The site on this target, a P-loop containing nucleoside triphosphate hydrolase protein from Agaricomycetidae, posed a problem of mixed chemistry. Nonpolar side chains lay among charged and polar ones across strands and loops, so a nanobody had to cover greasy surface without leaving buried polar groups unpaired.

Target sequence: MTLNLNHAANIYLAVTLPPASSYLQQPASLGLLHPAAAHVGQVGAMPDVQLVSVPKEEWEISEAKREEILAAFRAVGRVDVQAPKQRAKRGGDEL

Starting nanobody: EVQLVESGGGLVQPGGSLRLSCAASGFTFSDSFMSWVRQAPGKGLEWIGRITPEDWTYYNPSLKSLVTISRDNSKNTLYLQMNSLRAEDTATYYCAKITLDVEAGYDDGGMVDYWGQGTTVTVSS

Modelled complex:
């Protein structure tokens, strides 16, 4: 499944579901867990990792808003925040 | 450096069982998503399953009854147990380290970070 990402407008959450999760049958329902969030699609070839988007304007309101969003998804699985990478190295990759 | 070394392949009779091992080094194994993939001669890659840091496993539905993925974090080793093997299970089996990095894109090739060199399983009378 091919995903179209817009990192300029959105923060993405990778939600990894446990094997017995009801969301494995209806992953689009992840978009209902918080009003700021929308289900984007499957990450990779297997359905256990699902991608959710949050508009940057909602994510950047406050730390409390970010925690509210994260808590909604951490209730159903493992959450890994997928922000755009910013490479800040002092003279090389080993730092 | 990341290294993944598969072992345990060989010749097995139809109906037999085999356990493959993948010795991992160069990264924090207990925090990593890991996967098994196979490639039959002349065929494309086929995903077998995935294991998370929480030890949650998810399997290719066509293989679910035949395989079990597990790991031992104290030995940095990933395992694939295969049962009731058939000739169609003849393949090179690869261990893979998965990275959930959306910056690389979400095409099928964007999730596997490192591959092992593979171990060959031949199911034959």
């Amino acid at each position: 499944m091919t995903l179209n990402l817009n990192h300029a407008a959105n923060i993405y959450l990778a939600v990894t579901l446990p094997p017995a999760s009801s969301y494995l049958q209806q992953p689009a329902s992840l978009g209902l867990l918080h009003p700021a969030a929308a289900h984007v699609g499957q990450v990779g070839a297997m359905p256990d990792v699902q991608l959710v988007s949050v508009p940057k304007e909602e994510w950047e309101i406050s730390e409390a808003k970010r925690e509210e969003i994260l808590a909604a998804f951490r209730a159903v699985g493992r959450v890994d925040v997928q922000a755009p990478k910013q490479r800040a190295k002092r003279g090389g990759d080993e730092l | 450096e990341v290294q993944l070394v598969e072992s345990g392949g060989g010749l097995v009779q139809p109906g037999g069982s085999l356990r493959l091992s993948c010795a991992a080094s160069g990264f924090t194994f207990s925090d990593s998503f890991m996967s098994w993939v196979r490639q039959a001669p002349g065929k494309g890659l086929e995903w077998i399953g995935r294991i998370t840091p929480e030890d949650w496993t998810y399997y290719n539905p066509s293989l679910k009854s035949l395989v079990t993925i597990s790991r031992d974090n104290s030995k940095n080793t990933l395992y694939l147990q295969m049962n009731s093997l058939r000739a169609e299970d003849t393949a090179t089996y690869y261990c893979a380290k998965i990275t959930l990095d959306v910056e690389a894109g979400y095409d099928d090739g964007g999730m596997v970070d490192y591959w092992g060199q593979g171990t060959t399983v031949t199911v034959s009378s």

Residues are numbered sequentially along each chain, not by an antibody scheme, and all mutations were in the binder. However reasonable they seem, the structures and binding effects described here were computed, not measured.

The first mutant, Trp56Phe/Thr57Tyr/Tyr58His, changed CDR2. Trp56 had rested against target Thr16, Leu17, Pro18, Pro19, Gly77 and Arg78, while Thr57 grazed target Pro19 and Tyr58 lay on target Asp48. The modelled interface deteriorated relative to the start, and no reliable binding arrangement emerged. A smaller ring at 56 may have covered too little, though the three effects could not be separated.

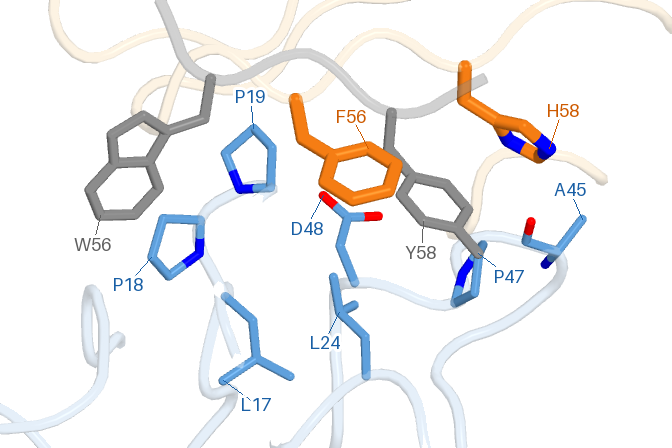
Trp56Phe and Tyr58His near target Leu17, Pro18, Pro19 and Asp48, with old side chains gray, new ones orange and target residues blue. Each close-up shows one of several predicted models, with close polar atoms joined by dashes; some don't hold up in repeat predictions, and the text doesn't count them.

Ala104Tyr enlarged a CDR3 residue that had no lasting contact with the target. Predicted affinity was essentially unchanged, and the starting sequence remained the working design. The new ring reached target Arg87, but that contact apparently added little.

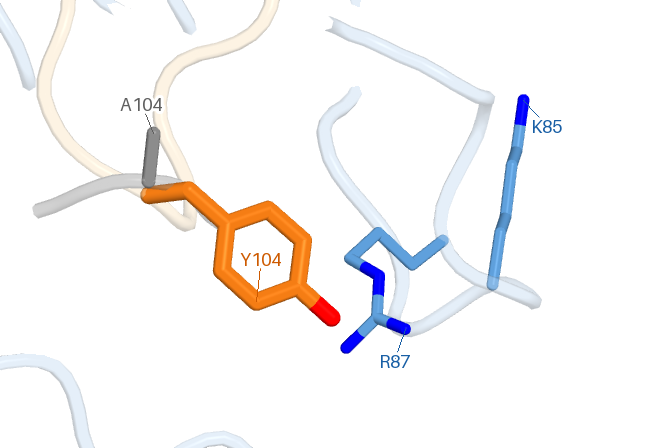
Ala104Tyr beside target Lys85 and Arg87.

Tyr106Arg/Met111Ile altered two CDR3 residues, the first brushing target Val43 and the second lacking a steady partner. The pair was predicted to weaken binding and was dropped. Arg106 only skimmed target Gly44, and Ile111 found no partner either, so the contacts did not explain the loss.

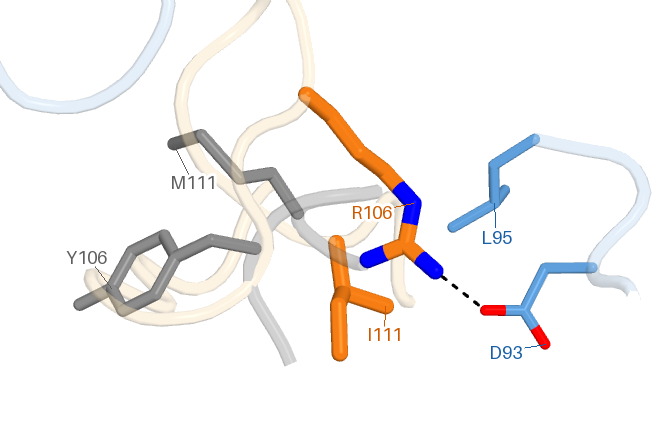
Tyr106Arg/Met111Ile with target Asp93 and Leu95, the old binder superimposed on the new pose.

Val102Asp put a carboxylate where CDR3 had pressed against target Leu51 and Gln82. This mutant was expected to be a much weaker binder, and it could not be placed on the target with confidence. Stripping water from a charge beside a leucine was the likely cost.

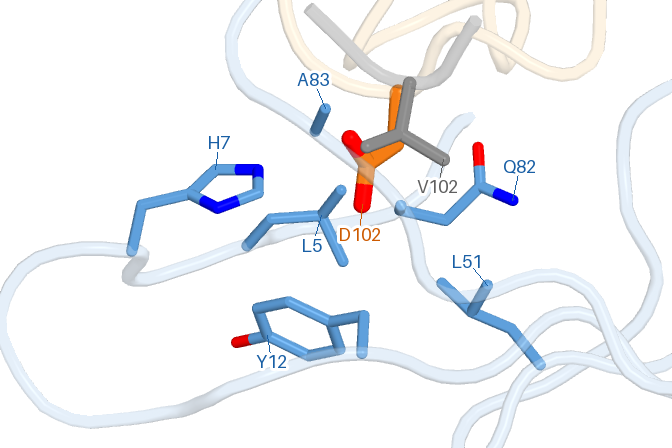
Val102Asp among target Leu5, His7, Leu51 and Gln82.

Glu103Asp shortened the next residue, which lay against target His7 and hydrogen-bonded to the backbone of target Lys85. Predicted affinity was lower, and the new contacts were uncertain. Because the charge was preserved, the extra reach of glutamate probably mattered.

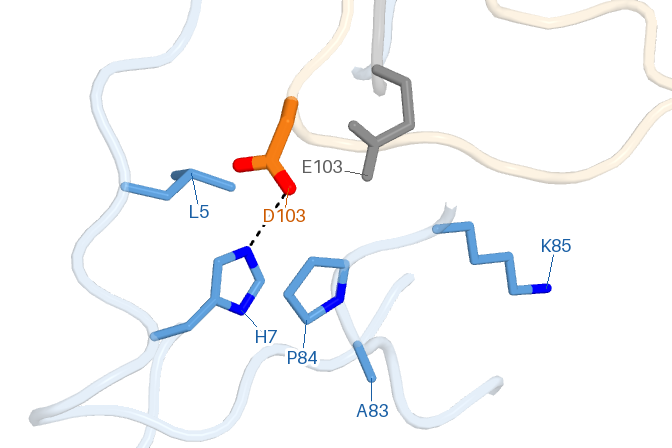
Glu103Asp near target His7, Pro84 and Lys85.

Val102Ser/Tyr106Trp replaced the valine on target Leu51 and Gln82 together with the tyrosine at the edge of target Val43. The combination was expected to hurt, and it gave no trustworthy pose. Serine may have offered too little nonpolar surface, although the tryptophan could have contributed.

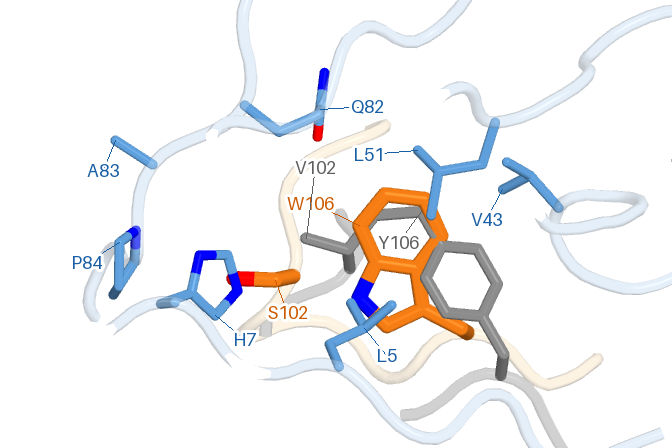
Val102Ser/Tyr106Trp with target Leu5, Val43, Leu51 and Gln82.

Ala104Tyr/Asp108Tyr/Gly109Tyr introduced rings at three CDR3 positions that had no steady hold on the target. The modelled interface improved, and this became the working design. The binder shifted, with Tyr104 on target Arg87, Tyr108 on target Ala45 and the unchanged Tyr106 now on target Thr2, while Tyr109 had no consistent partner. Since Ala104Tyr alone had been neutral, the gain probably came from the other mutations or from the combination.

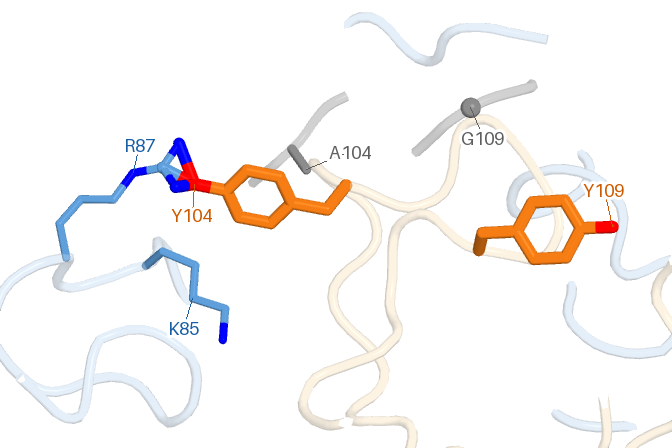
Ala104Tyr and Gly109Tyr with target Lys85 and Arg87.

Arg50Met/Glu54Asp changed two charged CDR2 residues. Arg50 had touched target Met46 and formed a salt bridge with target Asp48, and Glu54 had formed one with target Arg78. Predicted affinity was far lower than for the working design, with no dependable pose. Removing one charge and shortening the other side chain plausibly disrupted both pairings.

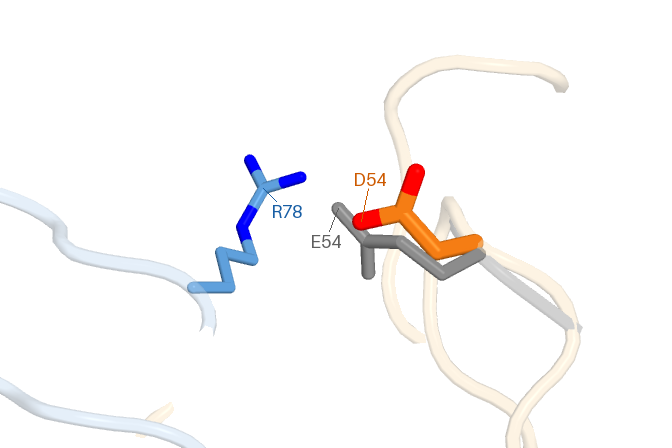
Glu54Asp beside target Arg78, the mutant superimposed on the earlier design's pose.

In Pro53Glu/Asp101Asn/Tyr108Arg, the CDR2 proline had leaned on target Arg78, the CDR3 aspartate had formed a salt bridge with target Lys85, and the tyrosine had covered target Ala45. The modelled interface deteriorated sharply, leaving the binder's placement unresolved. A lost ion pair and new charges at two packing positions were all possible causes.

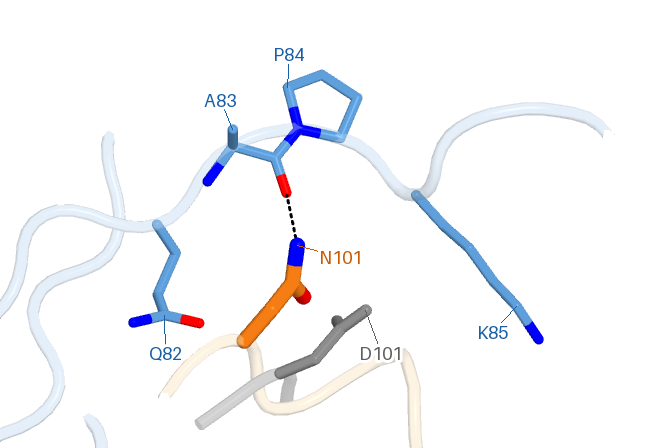
Asp101Asn near target Gln82, Ala83, Pro84 and Lys85.

Leu100Val/Val102Phe/Tyr108Met resized three CDR3 side chains. Leu100 had lightly touched a patch including target Ala14, Val49 and Asp80, and Tyr108 had met target Ala45. Val102 had nestled among target Leu5, Val43, Leu51 and Gln82, its backbone hydrogen-bonded to that glutamine. The set was predicted to weaken binding greatly, and no credible pose remained. Phenylalanine may have been too bulky for the valine's niche, though it was not tested alone.

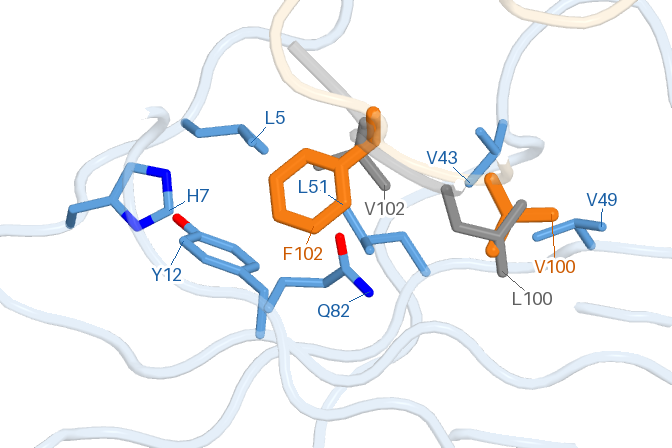
Leu100Val and Val102Phe among target Leu5, Val43, Val49, Leu51 and Gln82.

Tyr58Leu exchanged the CDR2 ring lying on target Pro47 and Asp48 for a smaller aliphatic group. It was predicted to strengthen binding greatly and joined the working design. Leu58 sat against target Met46 and Pro47, while binder Arg50 left that methionine and binder Met111 left target Val43. The branched side chain probably fitted this nonpolar stretch of loop better than a flat phenol did.

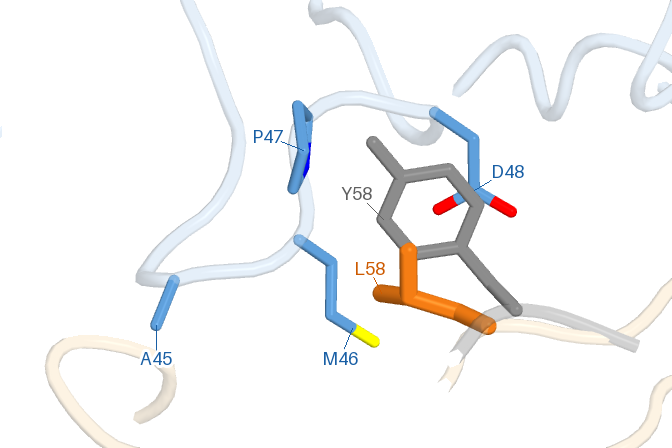
Tyr58Leu against target Ala45, Met46, Pro47 and Asp48.

Arg50Lys/Leu100Gln/Tyr104Gln replaced the arginine paired with target Asp48, the leucine now on target Asp80 and the tyrosine now on target Ala88 and Lys89. A much weaker binder was expected. Lys50 kept the salt bridge and touched target Met46, but Gln100 only grazed the surface, Gln104 had no stable contact, and binder Phe33 came off target Thr16. Lost packing seemed a likelier cause than lost charge pairing.

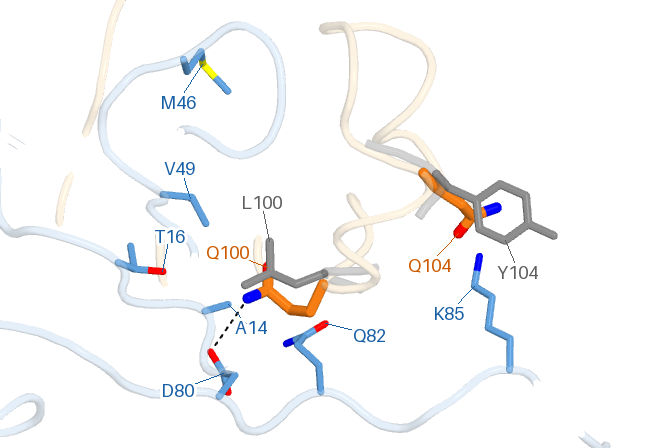
Leu100Gln and Tyr104Gln with target Thr16, Val49, Asp80, Gln82 and Lys85.

Trp56Leu/Tyr108Ile/Val112Leu changed the indole spanning target Thr16 to Pro19, the ring on target Ala45 and a CDR3 valine with no regular contact. Predicted affinity was much lower. In a shifted pose, Leu56 barely reached target Leu17 to Pro19, and Ile108 lay on target Met46. Binder Leu58 lost target Pro47, and Val102 lost its backbone hydrogen bond to target Gln82. Reduced coverage at 56 was a plausible contributor.

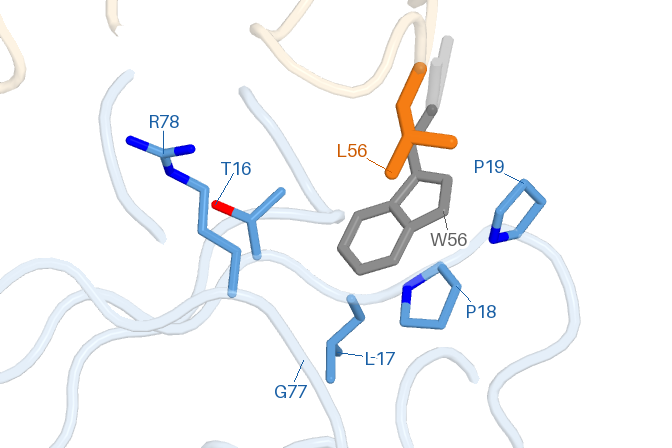
Trp56Leu near target Thr16 to Pro19, Gly77 and Arg78.

Tyr104Ala removed the ring resting on target Ala88 and Lys89. The modelled interface fared about the same, and the working design kept its tyrosine. Alanine made no steady contact, binder Arg50 regained target Met46, and the backbone bond from binder Val102 to target Gln82 disappeared. As with the opposite mutation earlier, the ring appeared dispensable.

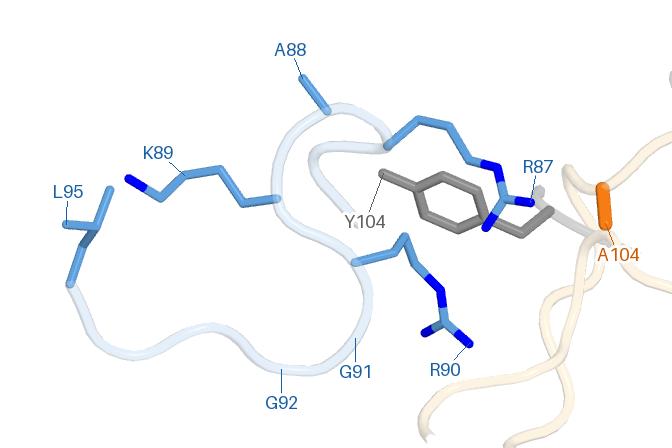
Tyr104Ala beside target Arg87, Ala88, Lys89 and Arg90.

Trp56Gln changed only the CDR2 tryptophan lying across target Thr16 to Pro19. It was expected to hurt severely. Gln56 hydrogen-bonded to target Asp48 and the Leu17 backbone and still touched Pro19. Elsewhere, binder Leu100 reached target Met46 and Tyr108 bonded to the target Ala45 backbone, while Phe33 lost target Thr16. The new hydrogen bonds apparently could not replace broad aromatic packing, perhaps because those groups bond just as readily to water.

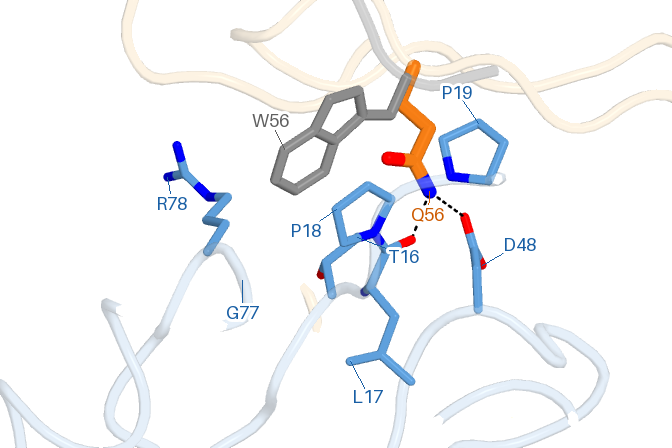
Trp56Gln with target Thr16 to Pro19 and Asp48.

Phe33Tyr/Gly105Ala added a hydroxyl to the CDR1 ring on target Thr16 and Arg78, and a methyl to a CDR3 glycine skimming target Val43 to Ala45. Predicted affinity was higher, and both mutations were kept. Tyr33 hydrogen-bonded to target Thr16 and Asp80 while staying on Arg78, whereas Ala105 made only glancing contact. Binder Leu100 gained packing with target Ala14 and Val49 and a backbone hydrogen bond to Gln82. Adding polar bonds while keeping the ring probably helped, but alanine may also have steadied the loop.

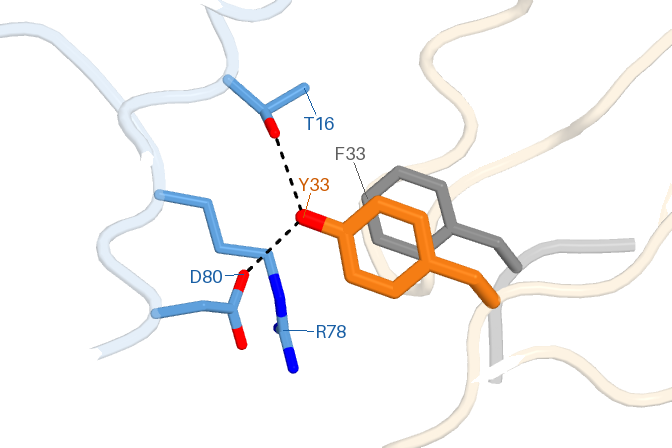
Phe33Tyr among target Thr16, Arg78 and Asp80.

Leu100Pro/Gly110Tyr replaced the leucine that now lay on target Ala14, Val49 and Asp80 and bonded to Gln82, along with a CDR3 glycine brushing target Lys89. The modelled interface deteriorated greatly, and the mutant was discarded. The binder moved, and Pro100 retained only target Asp80. Tyr110 and Tyr108 took over target Met46 from binder Met111, and target Arg78 traded a hydrogen bond with binder Asp31 for one with Tyr33. Proline, which restricts the backbone and lacks an amide hydrogen, may have distorted the loop, as might the loss of glycine.

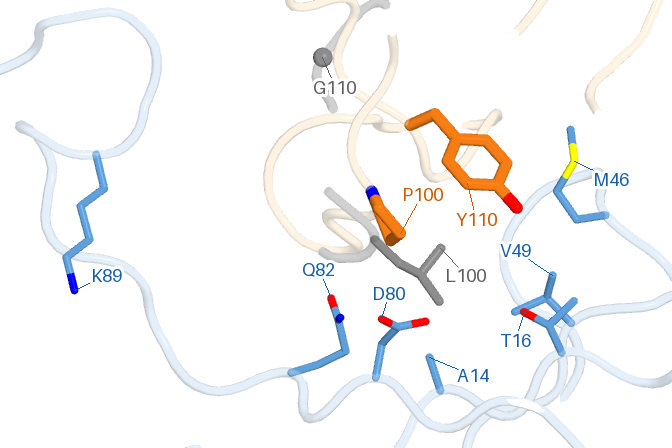
Leu100Pro/Gly110Tyr with target Ala14, Met46, Val49, Asp80, Gln82 and Lys89.

The best design overall carried Phe33Tyr/Tyr58Leu/Ala104Tyr/Gly105Ala/Asp108Tyr/Gly109Tyr. Its interface was modelled with confidence, and it was expected to be a far stronger binder than the start.

Final nanobody: EVQLVESGGGLVQPGGSLRLSCAASGFTFSDSYMSWVRQAPGKGLEWIGRITPEDWTLYNPSLKSLVTISRDNSKNTLYLQMNSLRAEDTATYYCAKITLDVEYAYDYYGMVDYWGQGTTVTVSS

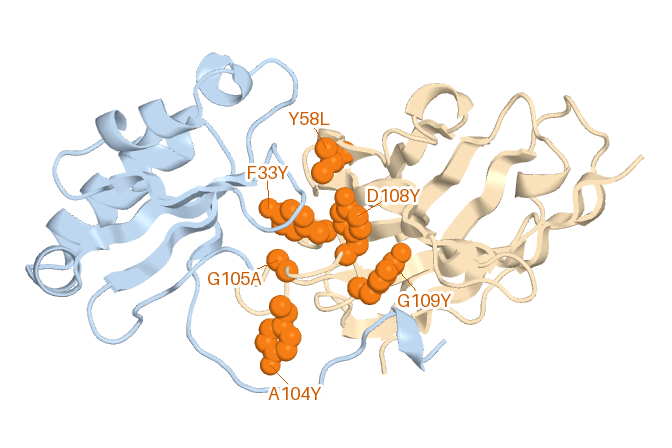
The whole final complex, with the target pale blue, the binder pale orange and side chains that differ from the start as orange spheres.

Taken together, the predictions favored well-fitted nonpolar contacts bordered by matched polar ones. Single mutations gave the clearest support to tryptophan at binder position 56 over target Thr16 to Pro19, leucine at 58 against target Met46 and Pro47, valine at 102 beside target Leu51, and a full-length glutamate at 103 by target His7. Combined mutations pointed less directly to tyrosine at 33 bonding to target Thr16 and Asp80, leucine at 100 on target Ala14 and Val49, and tyrosine at 108 on target Ala45. They also suggested keeping the salt bridges from binder Arg50 and Glu54 to target Asp48 and Arg78, respectively. Position 104 accepted alanine or tyrosine about equally. The predictions argued against shrinking the side chain at 56 or 103 and against an acid at 102. More tentatively, they disfavored serine or a bulky ring at 102, and valine, glutamine or proline at 100.